The target is a nuclear transport factor 2 family protein from Micromonosporaceae: MTSDVGAQADKAYGLYLGGLRDGQWQGFHEVLADEVDLVWPYPPSAGHYTGADGRQKLMVFLDQFGDEGNRIVESEVLLRVIDGDRVIFEDHGKGTLFRRPYEGRHCIIFVMSDGRVAGFHEYTARVA

The starting design is a 63-residue minibinder: SLDDDEGFPLDFEGKKFTTSKEALAYLREVAKEKGKEEQVDEAIELYGTTNADLLRFMLVMLQ

A model of the two together, with the target as the first chain:
């Protein structure tokens, strides 16, 4: 029997991938908790943000990937791990970032609470 | 236009920039005020452009 945490994280991750693909983030915003523990890896504002500020920053940062020059249209899940309230997705994404070709690997940890994303920790590495 | 001016003009919070050089000058002033000049330089090197999309992205992230 699959746990509710796994299924809830899969739904949130699907909404997240949809936002990367088409720039429409409203669905993902709706599954965020009121407070989000955010680890954000992208310069110039890489850092750790907490509480309502973490939620707000995640929404604002992701909305920027709605610009027409940002479309990550291919995503391959390499690993999915469920550990309690945490679900880890490792993926390989390809597309366009700032109108330039992009390819990268990402490790994203969703911390689930009451069916919502209360933590979003992203780590990234260049694909050589 | 070339890669640097790609996506211009850029409208950000009521300010209109017609070229990358104009927008980049403003971005560097904002970064200086926030102590993030090095991080902006790192982002430009990492992403490999100063086009409108990247400069808007950084202006938003520095708020």
């Amino acid at each position: 029997m699959t746990s509710d945490v796994g299924a809830q994280a899969d739904k949130a991750y699907g909404l997240y991938l949809g936002g990367l693909r088409d720039g429409q983030w409203q669905g993902f915003h709706e599954v965020l908790a009121d407070e989000v523990d955010l680890v954000w890896p992208y310069p110039p504002s890489a850092g750790h943000y907490t509480g309502a500020d973490g939620r707000q920053k995640l929404m604002v940062f992701l909305d920027q990937f709605g610009d027409e020059g940002n479309r990550i249209v291919e995503s391959e899940v390499l690993l999915r791990v469920i550990d309690g309230d945490r679900v880890i997705f490792e993926d390989h994404g390809k597309g366009t970032l700032f109108r330039r070709p992009y390819e990268g690997r990402h490790c994203i940890i969703f911390v689930m609470s009451d069916g919502r994303v209360a933590g979003f920790h992203e780590y990234t590495a260049r694909v050589a | 236009s070339l890669d640097d001016d790609e996506g211009f003009p850029l409208d950000f919070e009521g300010k209109k920039f017609t070229t990358s050089k104009e927008a980049l000058a403003y971005l560097r002033e904002v970064a200086k005020e926030k102590g993030k000049e090095e991080q902006v330089d790192e982002a430009i090197e990492l992403y490999g452009t100063t086009n409108a999309d990247l400069l808007r992205f950084m202006l938003v992230m520095l708020q």

The site is largely hydrophobic, formed by the target's P43–P44 loop, a helix carrying F61, Q64 and F65, and a second loop with L97 and F98, followed by the charged R99 and R100. Binder helix 2 lies along the prolines, with Y47 reaching across to the second loop, while helix 3 sets L54, F57 and M61 against the aromatic residues. All structures here are models, so every effect on binding is a prediction and not a measurement. Each mutant is built on and compared with the baseline, the best design so far.

## Mutant 1: Q39Y and F57L

Predicted affinity decreases. Binder Y39 rests on target P44 as the glutamine did, and L57 still reaches target Q64, F65 and F98. Leucine may fill this aromatic patch less fully than phenylalanine, though the paired substitutions leave the cause open. The starting design remains the baseline.

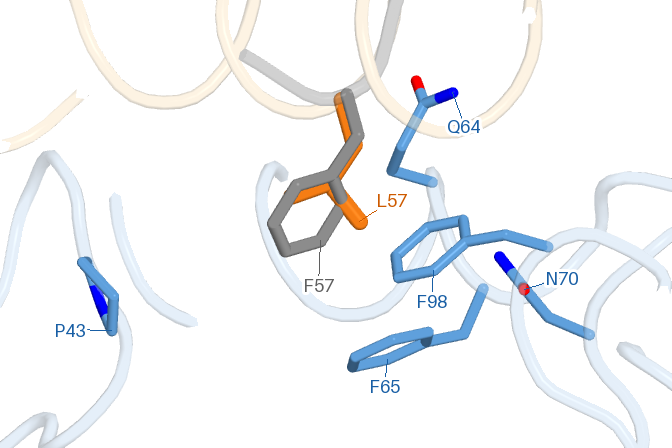
F57L is shown with target Q64, F65 and F98, with the old side chain gray, the new one orange and target residues blue. The close-ups each come from a single predicted structure, whose polar contacts are dashed; the text follows the consensus of the predictions, so the two can differ.

## Mutant 2: Q39D

Predicted affinity is essentially unchanged, and the baseline stays. The aspartate keeps the glutamine's contact with target P44, while binder V40 loses its own. Neither that loss nor the added charge appears to matter much.

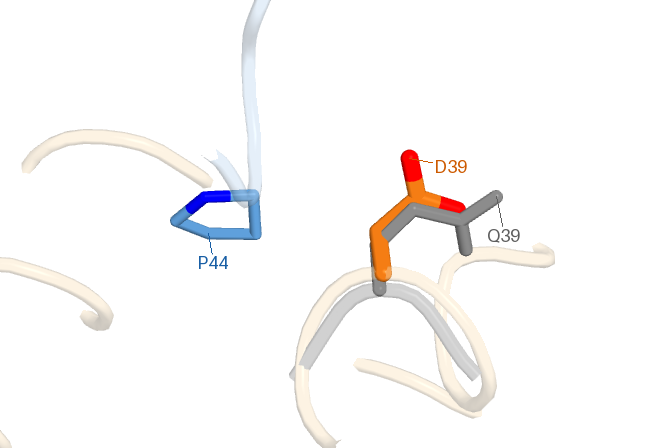
Q39D is shown beside target P44.

## Mutant 3: T49W and F57N

Predicted affinity decreases sharply, so the pair is dropped. Binder T49 only grazed target F98 and R100, and tryptophan finds no lasting contact. N57 hydrogen-bonds to target Q64 and still touches F98, but loses F65. A small polar group is probably a poor replacement for a ring among these aromatics, although W49 may share the cost.

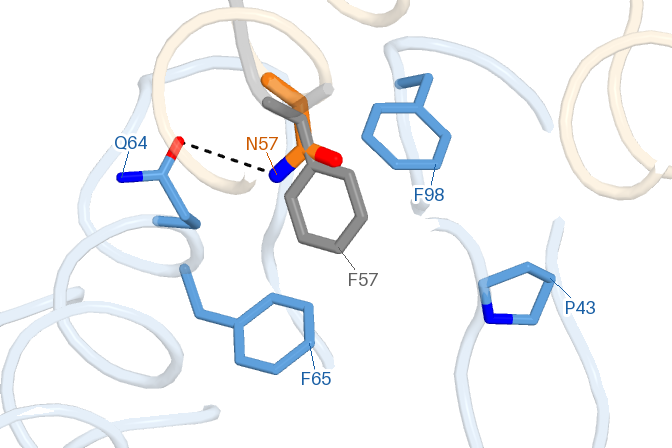
F57N is shown with target Q64, F65 and F98.

## Mutant 4: K36R and L62K

This pair decreases predicted affinity and is set aside. Where binder K36 hardly reached target P44, arginine hydrogen-bonds to its backbone and to target Y49. Binder L62, however, lay against P44, and lysine makes no steady contact. The lost hydrophobic cover plausibly outweighs the new polar bonds.

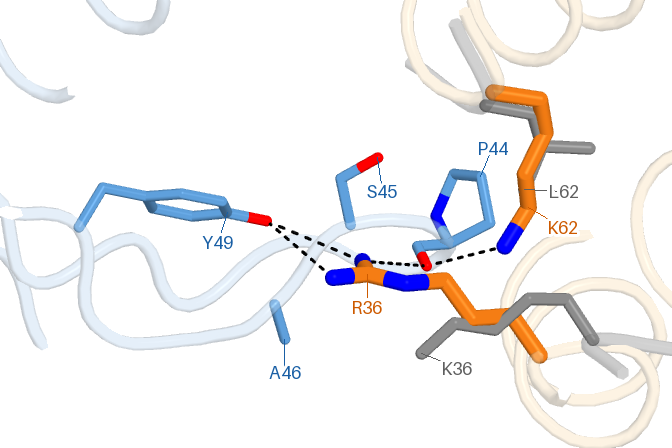
K36R and L62K are shown with target P44, S45, A46 and Y49.

## Mutant 5: Q39V and F57M

The result is a decrease in predicted affinity, leaving the baseline as it is. Binder V39 keeps the contact with target P44. M57 retains target Q64 and F98 but not F65, and binder M61 loses target W40. A flexible hydrophobic chain may not fill the space of the ring, though valine's share is unknown.

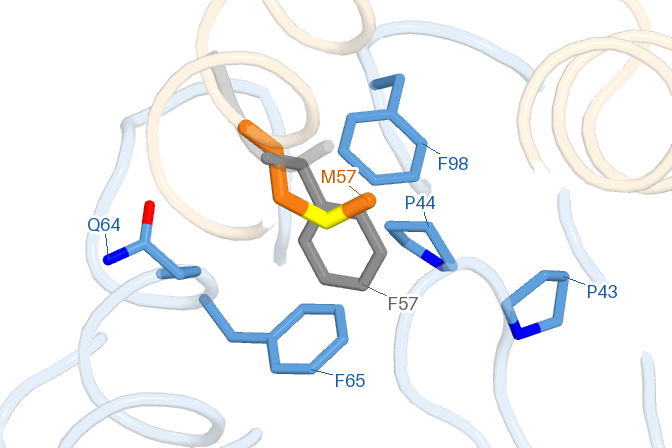
F57M is shown with target Q64, F65 and F98.

## Mutant 6: K36Q and Y47R

Predicted affinity holds about level, and neither substitution is kept. Binder Q36 gains a hydrogen bond to the backbone of target P44. R47 stays against target F98 but gives up the tyrosine's contacts with P43 and L97. New links from binder D4 and T49 to target R100 may help offset that loss.

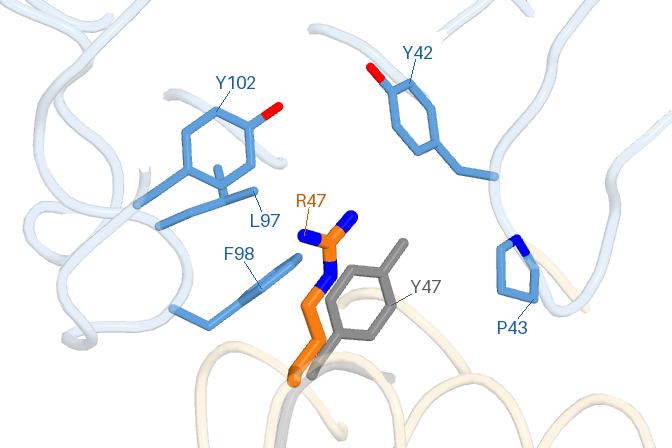
Y47R is shown with target P43, L97 and F98.

## Mutant 7: G7Q

There is no clear change in predicted affinity, and the baseline stands. Glutamine in this binder loop leans on target R99, which glycine scarcely touched, while binder E6 and D53 stop packing against it. The substitution seems to trade contacts at the rim without adding to them.

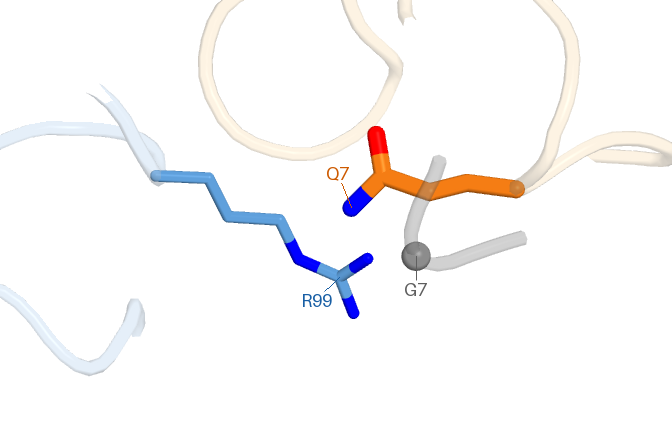
G7Q is shown beside target R99.

## Mutant 8: Q39R

Predicted affinity stays about the same, so arginine is not adopted. It lies against target P44 just as glutamine does. With either charge tolerated, binder position 39 appears to need no particular end group.

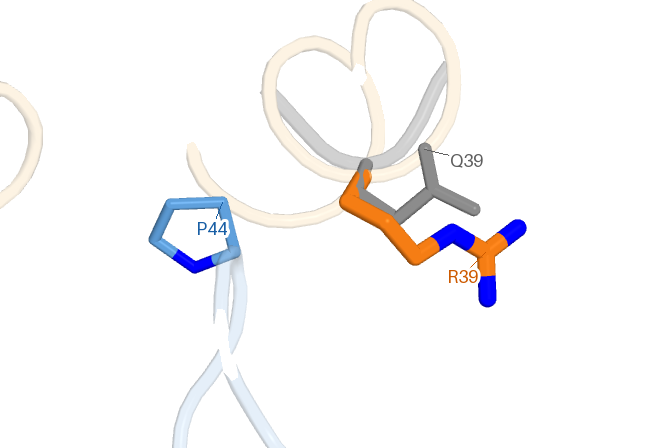
Q39R is shown beside target P44.

## Mutant 9: L54F and M61I

Predicted affinity increases, and this mutant becomes the baseline. Binder F54 takes over the leucine's contact with target F98, perhaps with a broader ring-to-ring surface. I61 keeps target P44 but lacks the methionine's steady contacts with W40 and F61 and its backbone hydrogen bond to S45. Along helix 3, binder R56 switches its salt bridge from target D67 to E68, and binder F57 and D53 also approach E68, the latter bringing like charges together. The helix may be seated better, but neither substitution can be credited alone.

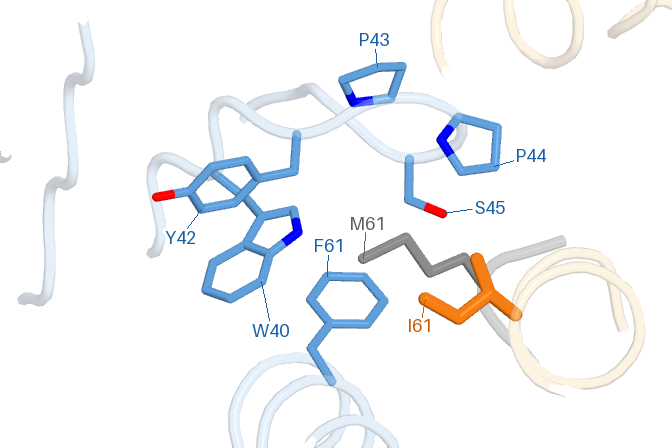
M61I is shown with target W40, P44, S45 and F61.

## Mutant 10: V30I and L46Y

The pair increases predicted affinity, and both substitutions carry forward. Binder position 30, in helix 1, has no steady target contact before or after. L46 met only target P43, whereas Y46 spreads over Y42, P43 and R126 and makes a backbone hydrogen bond to R126. Binder Y47 also gains target F65 and a hydrogen bond to the P43 backbone. The wider reach of Y46 is the likelier explanation, though I30 could help within the binder's fold.

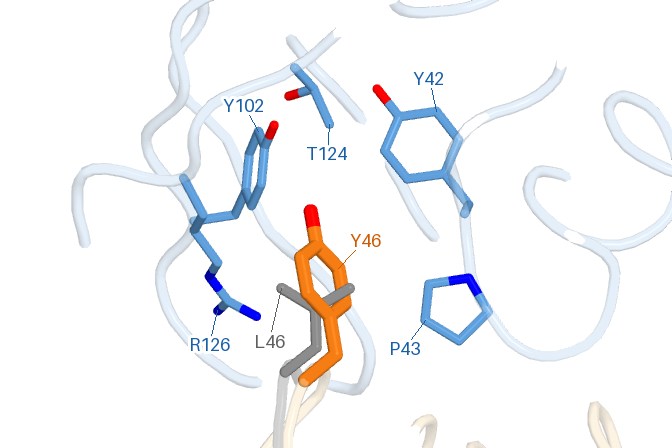
L46Y is shown with target Y42, P43 and R126.

## Mutant 11: G7K and E42I

Predicted affinity hardly moves, and mutant 10 remains the baseline. Binder K7 contacts target R99 but puts positive charges close together, and binder E6 loses its hold there. I42 settles against target P43, which glutamate only brushed. These peripheral changes may cancel, or may each count for little.

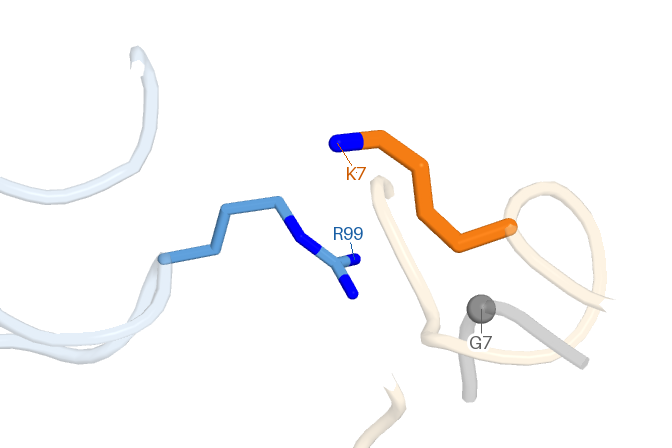
G7K is shown beside target R99.

## Mutant 12: Q39L and Y47D

A large decrease in predicted affinity rules this pair out. Binder L39 meets target P44 only faintly. D47 keeps target F98 and forms a salt bridge with R126, but loses P43, F65, L97 and the hydrogen bond to the P43 backbone. Binder R56 also loses its salt bridge to target E68. Since position 39 tolerated other changes, D47 is the stronger suspect. Unlike the long arginine in mutant 6, aspartate offers little nonpolar surface to this hydrophobic patch.

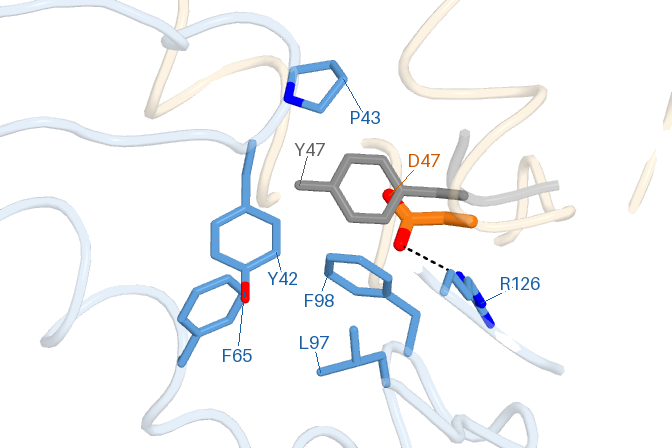
Y47D is shown with target P43, F65, L97, F98 and R126.

## Mutant 13: E42D

Predicted affinity is effectively unchanged, as is the baseline. Both acids only skim target P43, so shortening this binder side chain has little to disturb.

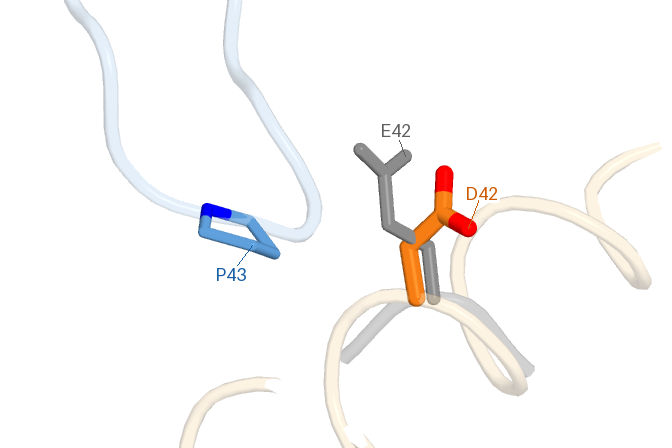
E42D is shown beside target P43.

## Mutant 14: Y46Q

Predicted affinity decreases, and the tyrosine stays. Glutamine preserves the contact with target P43 and the backbone hydrogen bond to R126, but no longer packs against Y42 or R126. Binder I61 also loses contact with target F61 and Q64. This single substitution suggests that the ring's surface matters beyond the backbone bond.

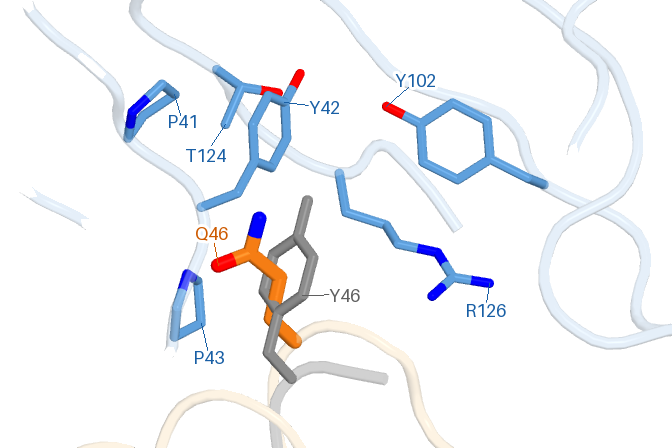
Y46Q is shown with target Y42, P43 and R126.

## Mutant 15: E42R

Reversing this charge leaves predicted affinity about where it was, and the substitution is not retained. Arginine, like glutamate, sits at the fringe of target P43. Binder A43 loses target P43 and binder I61 loses target F61, without evident cost.

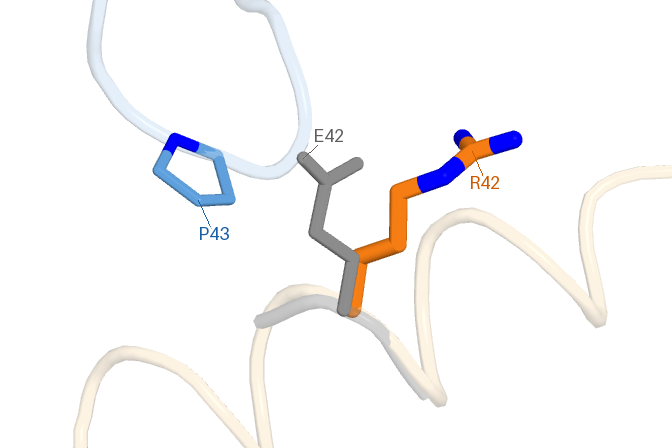
E42R is shown beside target P43.

## Mutant 16: E42Q and A43R

Predicted affinity decreases steeply, and the baseline is kept. The binder adopts a different pose, with R43 forming a salt bridge to target E90 and Q42 just reaching target R105. Binder A43 had sat against target P43, where arginine probably cannot fit. The tolerance of position 42 points toward R43 as the cause, without proving it.

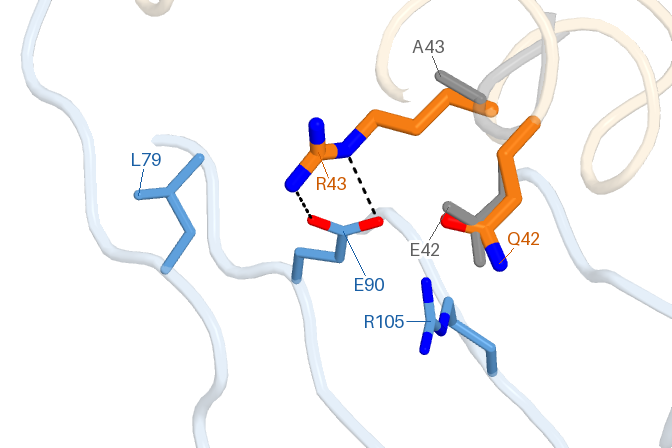
A43R and E42Q are shown with target L79, E90 and R105, with the old binder laid onto the new pose.

## Mutant 17: D53P

Predicted affinity increases, making this the new baseline. Binder D53 touched target F98 and formed a salt bridge with R99, but also sat near the like-charged E68. Proline keeps only a packing contact with R99, and binder F57 loses target E68. Relief of charge repulsion may outweigh the lost salt bridge, and proline, which suits the first turn of a helix, may also steady helix 3.

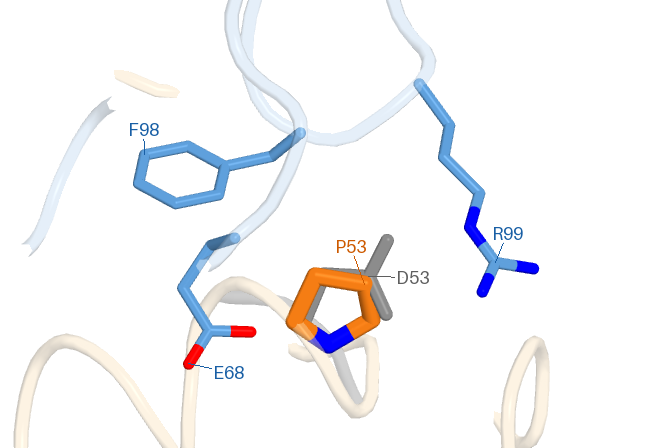
D53P is shown with target E68, F98 and R99.

## Mutant 18: F57L and M58D

The pair causes a large decrease in predicted affinity and is discarded. No reliable bound arrangement emerges, so the new contacts cannot be read. In the baseline, binder F57 lies against target Q64, F65 and F98, and M58 against P44. L57 still allowed docking in mutant 1, which suggests that a charge in place of the hydrophobic M58 adds substantial harm.

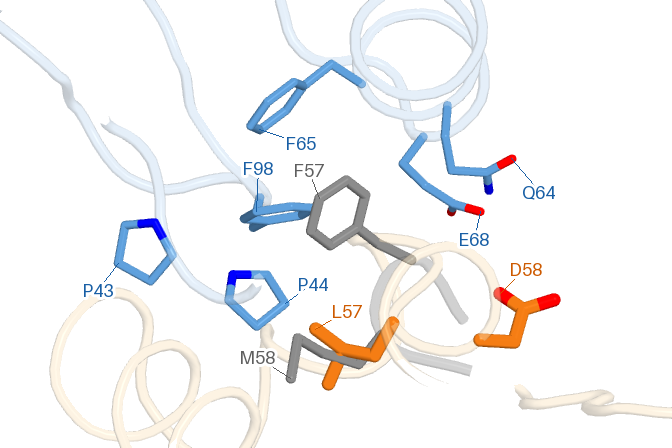
F57L and M58D are shown with target P44, Q64, F65 and F98, with the mutant laid onto the earlier design's pose.

## Mutant 19: A43E and F54I

Predicted affinity decreases greatly, and the baseline stays. Binder E43 touches target P44 as well as P43, while binder Y47 loses its packing against P43. I54 still contacts target F98, without an aromatic ring. Glutamate may crowd the prolines and place a charge on a nonpolar surface, and isoleucine may cover F98 less well, but the two effects cannot be separated.

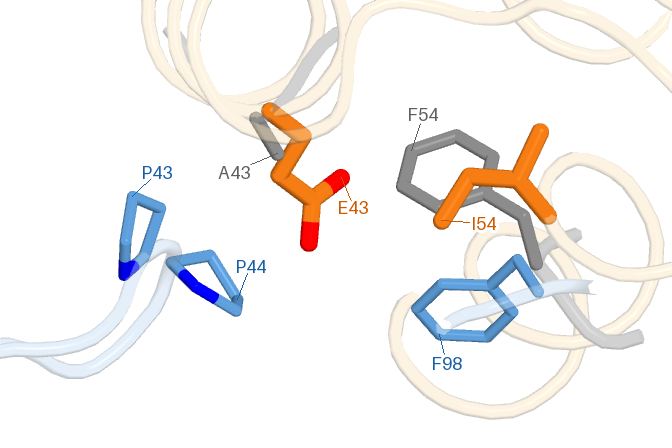
A43E and F54I are shown with target P43, P44 and F98.

## The resulting design

The best design overall is mutant 17: SLDDDEGFPLDFEGKKFTTSKEALAYLREIAKEKGKEEQVDEAIEYYGTTNAPFLRFMLVILQ

It carries V30I, L46Y, D53P, L54F and M61I. Its modeled interface is confident, and its predicted affinity is far higher than that of the starting design.

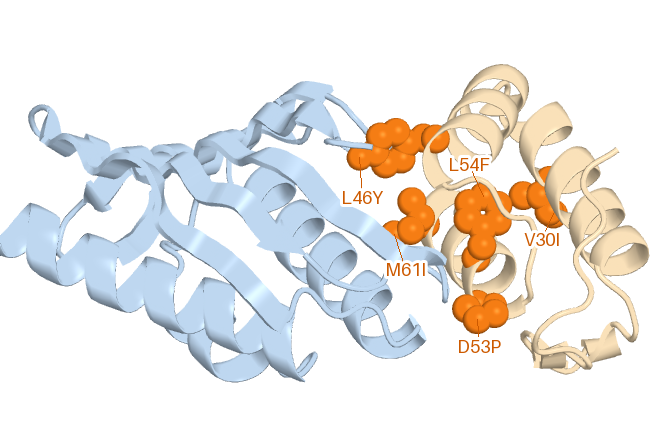
The whole final complex is shown with the target pale blue, the binder pale orange and side chains that differ from the start as orange spheres.

## What the target favors

The predictions favor broad hydrophobic cover of the target's P43–P44 loop and its F65 and F98 rings. On binder helix 2, that means a small residue at 43, tyrosine at 46 reaching target Y42 and R126, and tyrosine at 47 spanning target P43, F65, L97 and F98. On helix 3, they favor phenylalanine at 57, since every mutant replacing it has lower predicted affinity, and hydrophobic residues at 58 and 62 against target P44. Binder F54 and I61 are favored as a pair. The preferences at 46 and 53 rest on single substitutions, while the others are inferred from combined ones.

At the rim, the models favor proline over aspartate at binder position 53, near target E68. Binder R56 pairs with that glutamate, and binder D4, E6 and T49 engage target R100, though the value of these links is untested. Binder positions 7, 39 and 42 accept varied side chains with no predicted gain.

The changes to avoid are long charged residues at binder position 43, aspartate at 47 or 58, lysine at 62, and loss of the rings at 46 and 57. In these predictions, a new hydrogen bond or salt bridge seldom makes up for lost hydrophobic packing.